# Redesigning a nanobody against an ABC transporter family protein

The binder covers a largely helical surface, with both nonpolar and charged side chains, on an ABC transporter family protein from Alphaproteobacteria. All structures and binding effects here are computational predictions, with no experimental measurements behind them.

Target sequence: MFEMKRVNVYRGTQHILHDIDLKILPGRFTALIGPNGSGKSTLLSSMANTVAIQSGHVELGSKQLVSYSRRELARQMAFLPQHVHTPVGMSVRELLAQGRFPWRSWLGGWSSEDEDAVSRAVALCGIEQLIDRPLQSLSGGQLQRAWIAMTLVQDTPVILLDEPTTFLDVANQLSLLDLLSVLRDAGRTVVAILHDLNQAARYADQLVMLKDGRVVAEGATQHVFNVPNIDKVFSVRSRMLDDPETGIAMCIASSWA

Starting nanobody: QVQLVESGGGLVQAGGSLRLSCAASGRTSRLIEMGWFRQAQGKEREFVATIILRLGSGYYTNSVKGRFTISRDDATNTVYLQMNSLKPEDTAIYYCAADRGSLNGPLTSPSGVEYWGQGTQVTVSS

Backbone model:
Amino acid sequence: MFEMKRVNVYRGTQHILHDIDLKILPGRFTALIGPNGSGKSTLLSSMANTVAIQSGHVELGSKQLVSYSRRELARQMAFLPQHVHTPVGMSVRELLAQGRFPWRSWLGGWSSEDEDAVSRAVALCGIEQLIDRPLQSLSGGQLQRAWIAMTLVQDTPVILLDEPTTFLDVANQLSLLDLLSVLRDAGRTVVAILHDLNQAARYADQLVMLKDGRVVAEGATQHVFNVPNIDKVFSVRSRMLDDPETGIAMCIASSWA
Amino acid sequence: QVQLVESGGGLVQAGGSLRLSCAASGRTSRLIEMGWFRQAQGKEREFVATIILRLGSGYYTNSVKGRFTISRDDATNTVYLQMNSLKPEDTAIYYCAADRGSLNGPLTSPSGVEYWGQGTQVTVSS
């Protein structure tokens, strides 16, 4: 179980996260939603141990996150940040190979397990035809799929994704969300920042709604995804309508009264 | 507690086509991946094609790419293998395989298979 206990994070003098208490249920798809500037990326980064925490702590498996070695943590979680710096001259194949670093031994070299992990991620992300291309030759969407594949080759029980649908058209956004659902169904814990409220409600088992560095609401999607919470978090008028195919509530937001 | 039943095997001339079917029954709601393996006489069982049921995209061994197509019909819990441009080396017993989620990605190793069908013979004459 992943747990944040009274976590506070500053950026310079700005207090970004305020006494965050949050439990991430294992084997679930949890979406983080909220307006820009609400602290979603900082929250996810604190879970990934990539930003300093000023007070409180984060636990994974009843062990404090800071007590994990880099290799131990990399075997437990993979993190795709919102902005990645793409090395010049690197191919897709070389990028995916780097995702195996937590599993490689100094004696073992490149194993059959490493090859299998790469092959599975390539197939899952649909990038077979890109494998030998330089990263800089890829479209934004192709590059995003390559980075997602790198995250998957790490083969971890926890997967953290910061806005993974960015740069994708609608069809590819839904394909990615279906992929994340497959990973959840296979027992992985998935936490993703999503901007589309209806995609979040359709695909996530759990929602965490942030505003001004605070958790406003969190829990099972059907309990949290409602008009009062949407108003409180996003300051919009809304109505809920059930999707006739799935029975899942959809938000119809309005900027007027 | 999943049962897999193959059909559609037979004898065909080289260059011909066959369509294999695998119907799944029982507790199928947890199935994540289904696929086909084949075993030629005197050889080990080898991967042919798989499909991740929710994603719908198929994955193939190199020797069958462009000739074989795996597909699904969710209404009937059935997976199909359309085999075109058949060659004598495609002769084998074809086994349906399924897995409930011990694997993410394509089901490419026999050791990862949770459920097997009984197999159906495909013979391609030269």
């Amino acid at each position: 179980m992943f747990e944040m206990k009274r976590v506070n994070v500053y950026r310079g003098t700005q207090h970004i996260l305020h006494d965050i208490d949050l439990k991430i249920l294992p084997g679930r798809f949890t979406a983080l939603i909220g307006p820009n500037g609400s602290g979603k990326s900082t929250l996810l980064s604190s879970m990934a141990n990539t930003v300093a925490i000023q007070s409180g702590h984060v636990e994974l498996g009843s062990k404090q996150l800071v007590s994990y070695s880099r290799r131990e943590l990399a075997r437990q979680m993979a993190f795709l940040p919102q902005h990645v710096h793409t090395p010049v001259g690197m191919s897709v194949r070389e990028l995916l190979a780097q995702g195996r670093f937590p599993w490689r031994s100094w004696l073992g070299g490149w194993s059959s397990e490493d090859e299998d992990a790469v092959s599975r991620a390539v197939a899952l992300c649909g990038i077979e035809q890109l494998i030998d291309r330089p990263l800089q030759s890829l479209s934004g969407g192709q590059l995003q799929r390559a980075w997602i594949a790198m995250t998957l080759v790490q083969d971890t029980p926890v997967i953290l994704l910061d806005e993974p649908t960015t740069f994708l058209d609608v069809a590819n956004q839904l394909s990615l969300l279906d992929l994340l659902s497959v990973l959840r169904d296979a027992g992985r814990t998935v936490v993703a920042i999503l901007h589309d409220l209806n995609q979040a409600a359709r695909y996530a088992d759990q929602l965490v709604m942030l505003k001004d560095g605070r958790v406003v609401a969190e829990g099972a999607t059907q309990h949290v995804f409602n008009v009062p919470n949407i108003d409180k978090v996003f300051s919009v008028r809304s109505r809920m309508l059930d999707d006739p195919e799935t029975g899942i509530a959809m938000c119809i937001a309005s900027s007027w009264a | 507690q999943v049962q897999l039943v193959e059909s559609g095997g037979g004898l065909v001339q080289a260059g011909g086509s066959l369509r294999l079917s695998c119907a799944a029954s029982g507790r199928t709601s947890r199935l994540i991946e289904m696929g086909w393996f084949r075993q030629a006489q005197g050889k080990e069982r080898e991967f042919v094609a798989t499909i991740i049921l929710r994603l719908g995209s198929g994955y193939y061994t190199n020797s069958v790419k462009g000739r074989f197509t795996i597909s699904r019909d969710d209404a009937t819990n059935t997976v199909y293998l359309q085999m075109n441009s058949l060659k004598p080396e495609d002769t084998a017993i074809y086994y349906c395989a399924a897995d409930r989620g011990s694997l993410n990605g394509p089901l490419t190793s026999p050791s990862g298979v949770e459920y097997w069908g009984q197999g159906t013979q495909v013979t391609v004459s030269s």

Numbering runs sequentially along each chain, rather than by an antibody scheme. Every change is to the binder and is compared with the parent sequence, the best design so far.

At the start, the binder's I32, in CDR1, rests on target D185 and A186. In CDR2, I52, R54 and L55 gather around target V182, while Y59 meets target A123. In CDR3, P106 lies against target R120.

## Trial 1: L103→R

Is L103→R predicted to harm or help the complex?

Result: It harms it.

In the parent, this CDR3 leucine only grazes target A186. With arginine, no reliable binding arrangement emerges, so contacts cannot explain the loss. Leucine stays.

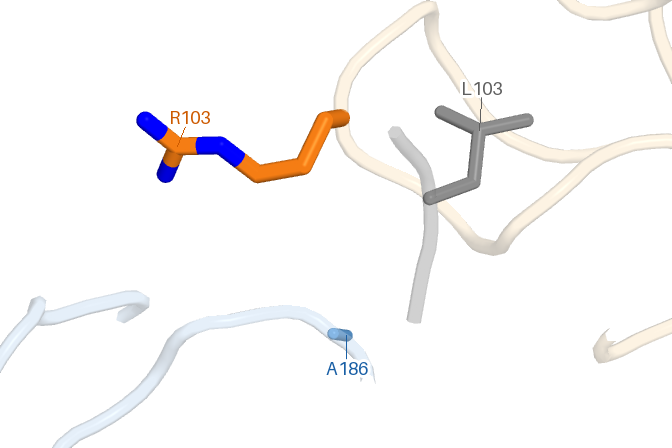
L103→R is overlaid on the parent's pose near target A186, with the old side chain gray, the new one orange and target residues blue. Throughout, dashed lines are the polar contacts of just the one model drawn; only those that persist from model to model count as bonds in the text.

## Trial 2: G105→L

Is predicted binding preserved, improved or reduced following G105→L?

Result: Greatly improved.

Glycine, in CDR3, hardly reaches target R120. Leucine settles against target L124, V182 and A186, probably burying a nonpolar patch that glycine cannot cover. The binder's L103 gains a backbone hydrogen bond to target R188, and P106 reaches target L124 as I52 leaves it. This becomes the parent sequence.

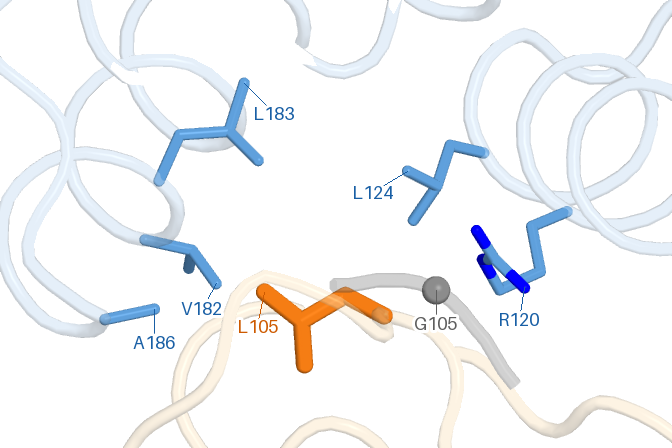
G105→L is shown with target R120, L124, V182, L183 and A186.

## Trial 3: Y59→N

Does the modelled Y59→N variant hold the target as well as before?

Result: No, less well.

The tyrosine lies against target A123, which the shorter, polar asparagine scarcely reaches. Losing the ring's broad surface is the likely cost. Tyrosine stays.

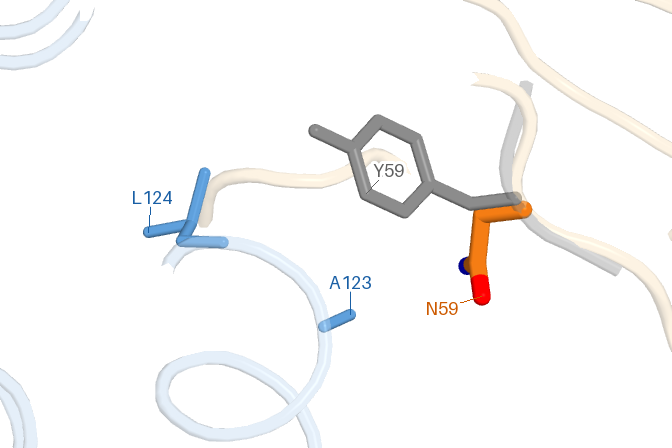
Y59→N is shown with target A123 and L124.

## Trial 4: R54→D

Is predicted binding lower or higher after R54→D?

Result: Much lower.

The arginine forms salt bridges with target D178 and D185 and leans on V182. The variant cannot be placed with confidence, but a short, negative side chain would plausibly be repelled by those aspartates. The change is dropped.

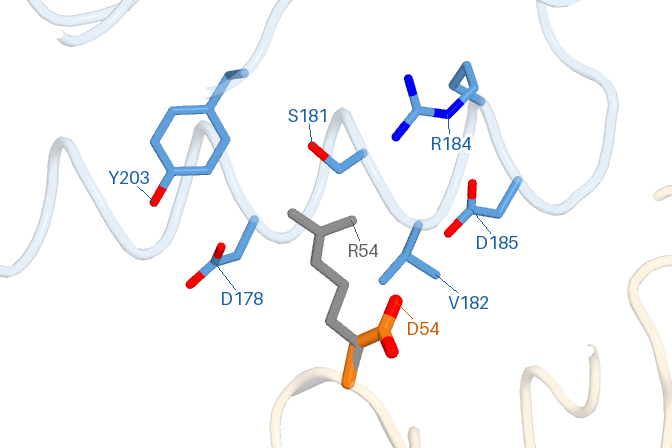
R54→D is overlaid on the parent's pose near target D178, V182, R184 and D185.

## Trial 5: L55→Y + Y59→E + N104→G + L105→T

Do these changes reduce the binder's predicted affinity?

Result: Yes, it seems to fall sharply.

In the parent, L55 nestles against target D178, L179 and V182, Y59 meets A123, N104 brushes R120, and L105 covers the nonpolar patch. The variant has no dependable pose. Disturbing several hydrophobic contacts may be responsible, but no single change can be blamed, and none is kept.

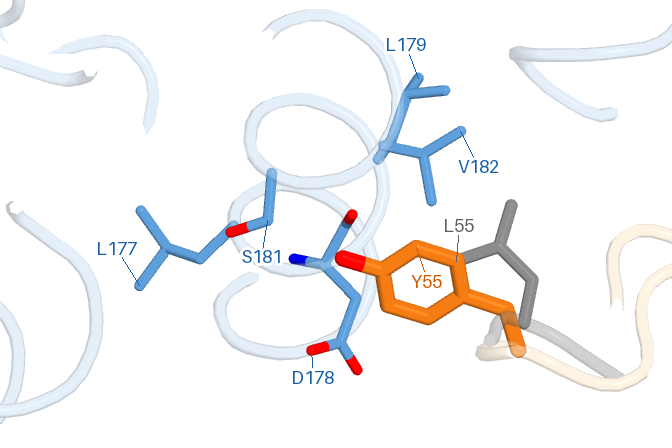
L55→Y is overlaid on the parent's pose near target D178, L179 and V182.

## Trial 6: P106→F

Is the binder predicted to bind better with P106→F?

Result: Yes, far better.

Phenylalanine keeps proline's neighbours, target R120, A123 and L124, and adds a backbone hydrogen bond to R120. The binder's Y59 shifts from target A123 to S119 and R120. A larger nonpolar surface and a backbone freed from proline's ring may both help. This becomes the parent sequence.

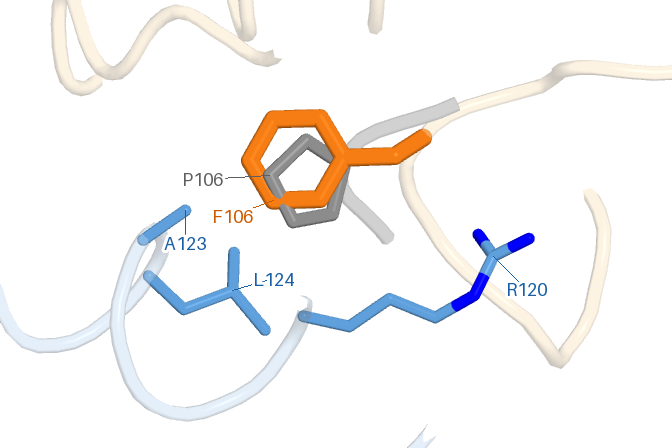
P106→F is shown with target R120, A123 and L124.

## Trial 7: R54→K

Is R54→K expected to harm or help the complex?

Result: Neither; it is roughly neutral.

Lysine still rests on target D178 and V182. It loses the salt bridge to D178, but also avoids a close approach to the positive target R184, so the effects may cancel. The parent stands.

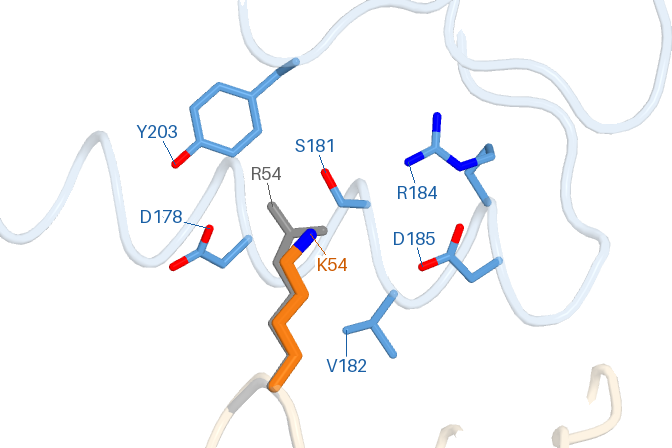
R54→K is shown with target D178, V182 and R184.

## Trial 8: L103→R

In the current parent, is predicted binding preserved, improved or reduced following L103→R?

Result: Preserved.

Arginine retains leucine's backbone hydrogen bond with target A186, trades contact with G187 for P157 and R188, and forms a salt bridge with D155, all without net gain. The same change hurts in trial 1; perhaps the binder's L105 and F106 now anchor the loop enough to tolerate it. Leucine stays.

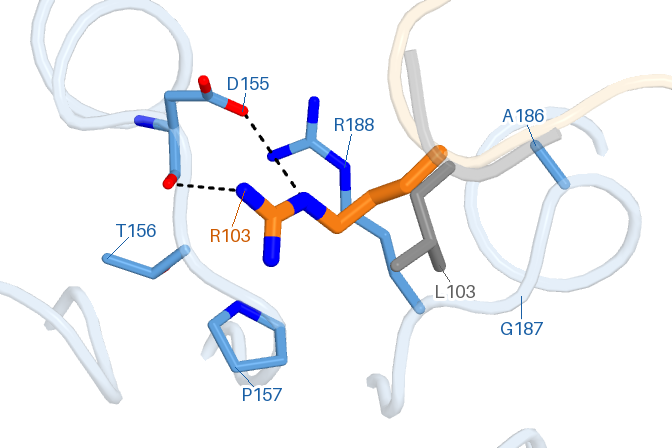
L103→R is shown with target D155, P157, A186 and R188.

## Trial 9: I32→V + R54→K + R100→K + L103→R

Does this variant hold the target as well as before in the prediction?

Result: Yes, about as well.

The smaller V32 loosens isoleucine's contact with target D185 and A186. K54 trades the salt bridge for a hydrogen bond to target S181, and R103 again pairs with target D155. Position 100, in CDR3, only skims target D185 either way. Gains and losses may balance, and nothing is carried forward.

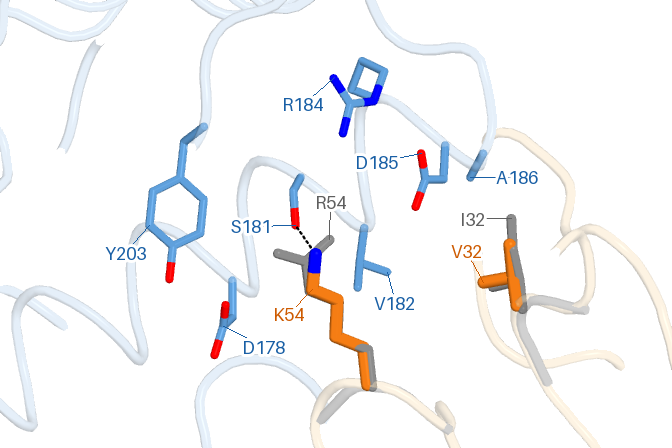
R54→K + I32→V are shown with target D178, S181, V182, D185 and A186.

## Trial 10: R54→K + D99→G + L103→R + N104→R

Is predicted binding lower or higher after these changes?

Result: Higher.

Asparagine 104 barely reaches target D155, whereas arginine forms salt bridges with both D116 and D155, despite the positive R120 nearby. R103 also pairs with target D155, K54 hydrogen-bonds to target S181, and Y59 gains a hydrogen bond to target D116. CDR3 position 99 has no lasting contact before or after.

Since K54 and R103 are each neutral alone, R104 is a tempting explanation, but G99 could alter the loop's shape, and neither is tested separately. All four enter the parent sequence.

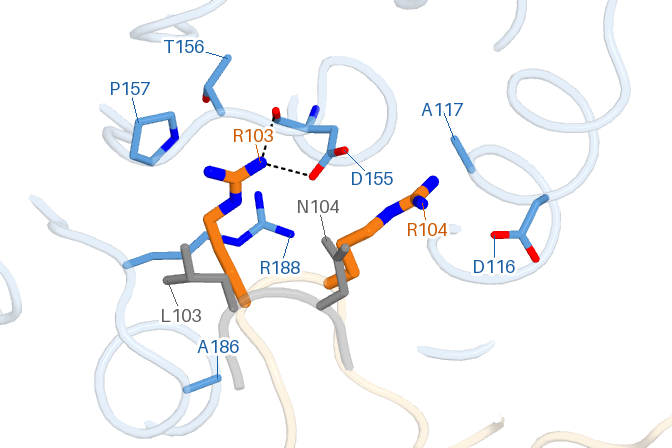
L103→R + N104→R are shown with target D116, D155, P157 and R188.

## Trial 11: S102→E

Does S102→E reduce the computed affinity?

Result: No, it seems steady.

Serine and glutamate both just brush target A186 from CDR3, so the added charge apparently finds no partner. Serine stays.

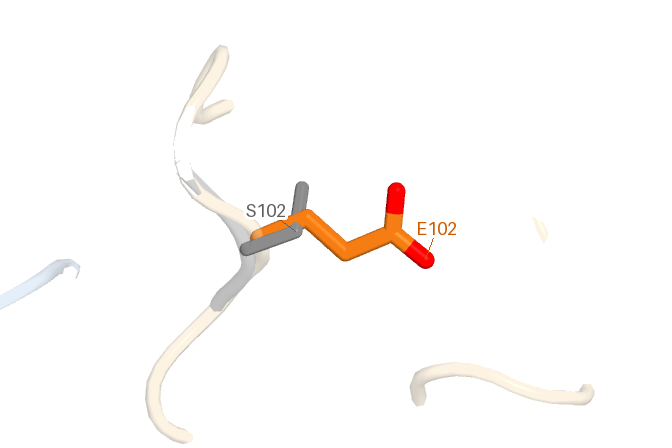
S102→E is shown with no target residue close enough to draw.

## Trial 12: R104→K

Is the binder expected to bind better with R104→K?

Result: No, about the same.

Lysine stays against target D155 but loses both salt bridges, along with the close approach to target R120. Those bridges therefore seem dispensable, perhaps offset by repulsion. Arginine stays.

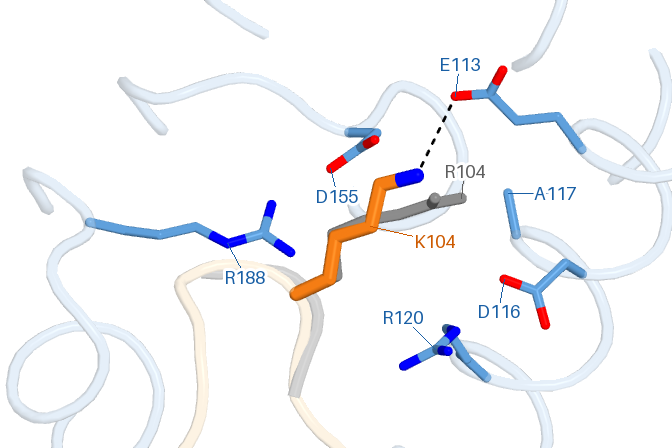
R104→K is shown with target D116, R120 and D155.

## Trial 13: S57→T + G58→P + R103→H + R104→V

Are these changes predicted to harm or help the complex?

Result: Neither; they are roughly neutral.

In CDR2, T57 loses serine's hydrogen bond to the backbone of target A123, and P58, like glycine, hardly touches that residue. Both arginines' salt bridges disappear, but H103 keeps its packing and backbone hydrogen bond with target R188, and V104 rests on target R120 and D155. Packing may stand in for charge here. The parent stands.

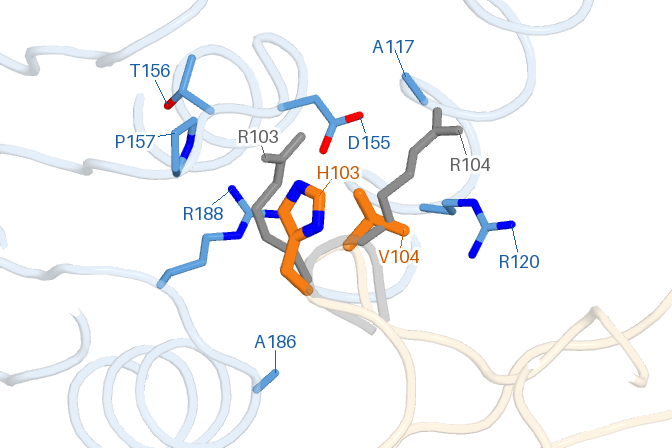
R103→H + R104→V are shown with target R120, D155 and R188.

## Trial 14: F106→M

Is predicted binding preserved, improved or reduced following F106→M?

Result: Preserved.

Methionine keeps the contacts with target R120, A123 and L124, including the backbone hydrogen bond, so an aromatic ring appears unnecessary. Phenylalanine stays.

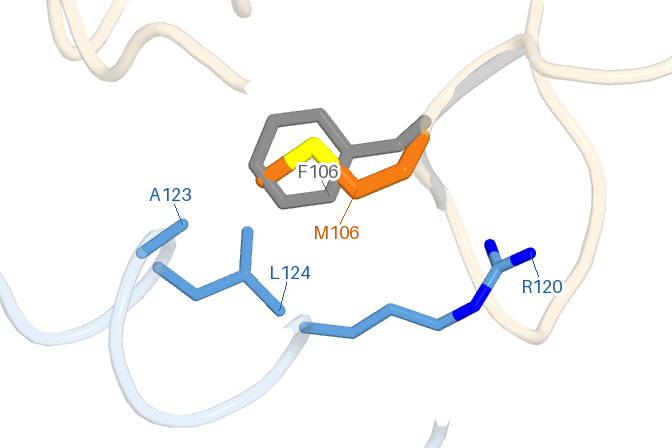
F106→M is shown with target R120, A123 and L124.

## What this target wants

The best design comes from trial 10 and carries R54→K + D99→G + L103→R + N104→R + G105→L + P106→F. It is predicted to bind far better than the start, with a confidently modelled interface.

Final nanobody: QVQLVESGGGLVQAGGSLRLSCAASGRTSRLIEMGWFRQAQGKEREFVATIILKLGSGYYTNSVKGRFTISRDDATNTVYLQMNSLKPEDTAIYYCAAGRGSRRLFLTSPSGVEYWGQGTQVTVSS

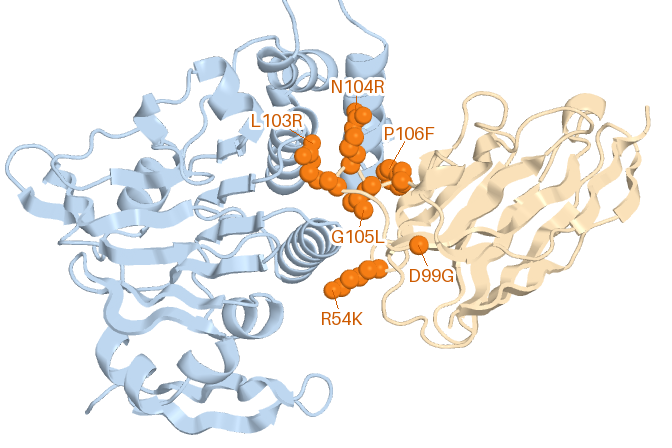
The final complex shows the target in pale blue, the binder in pale orange and side chains that differ from the start as orange spheres.

Above all, the predictions favor sizeable hydrophobic side chains in CDR3: leucine at 105, over target L124, V182 and A186, and phenylalanine or methionine at 106, against target R120, A123 and L124. In CDR2 they favor tyrosine at 59 and a long, positive residue at 54, near target D178. The binder's L55 also lies against target V182, though it is never changed alone.

Once 105 and 106 are filled, positions 102 to 104 tolerate variety, and extra salt bridges do not reliably improve predicted binding. The predictions argue against aspartate at 54, asparagine at 59, and returning to glycine at 105 or proline at 106.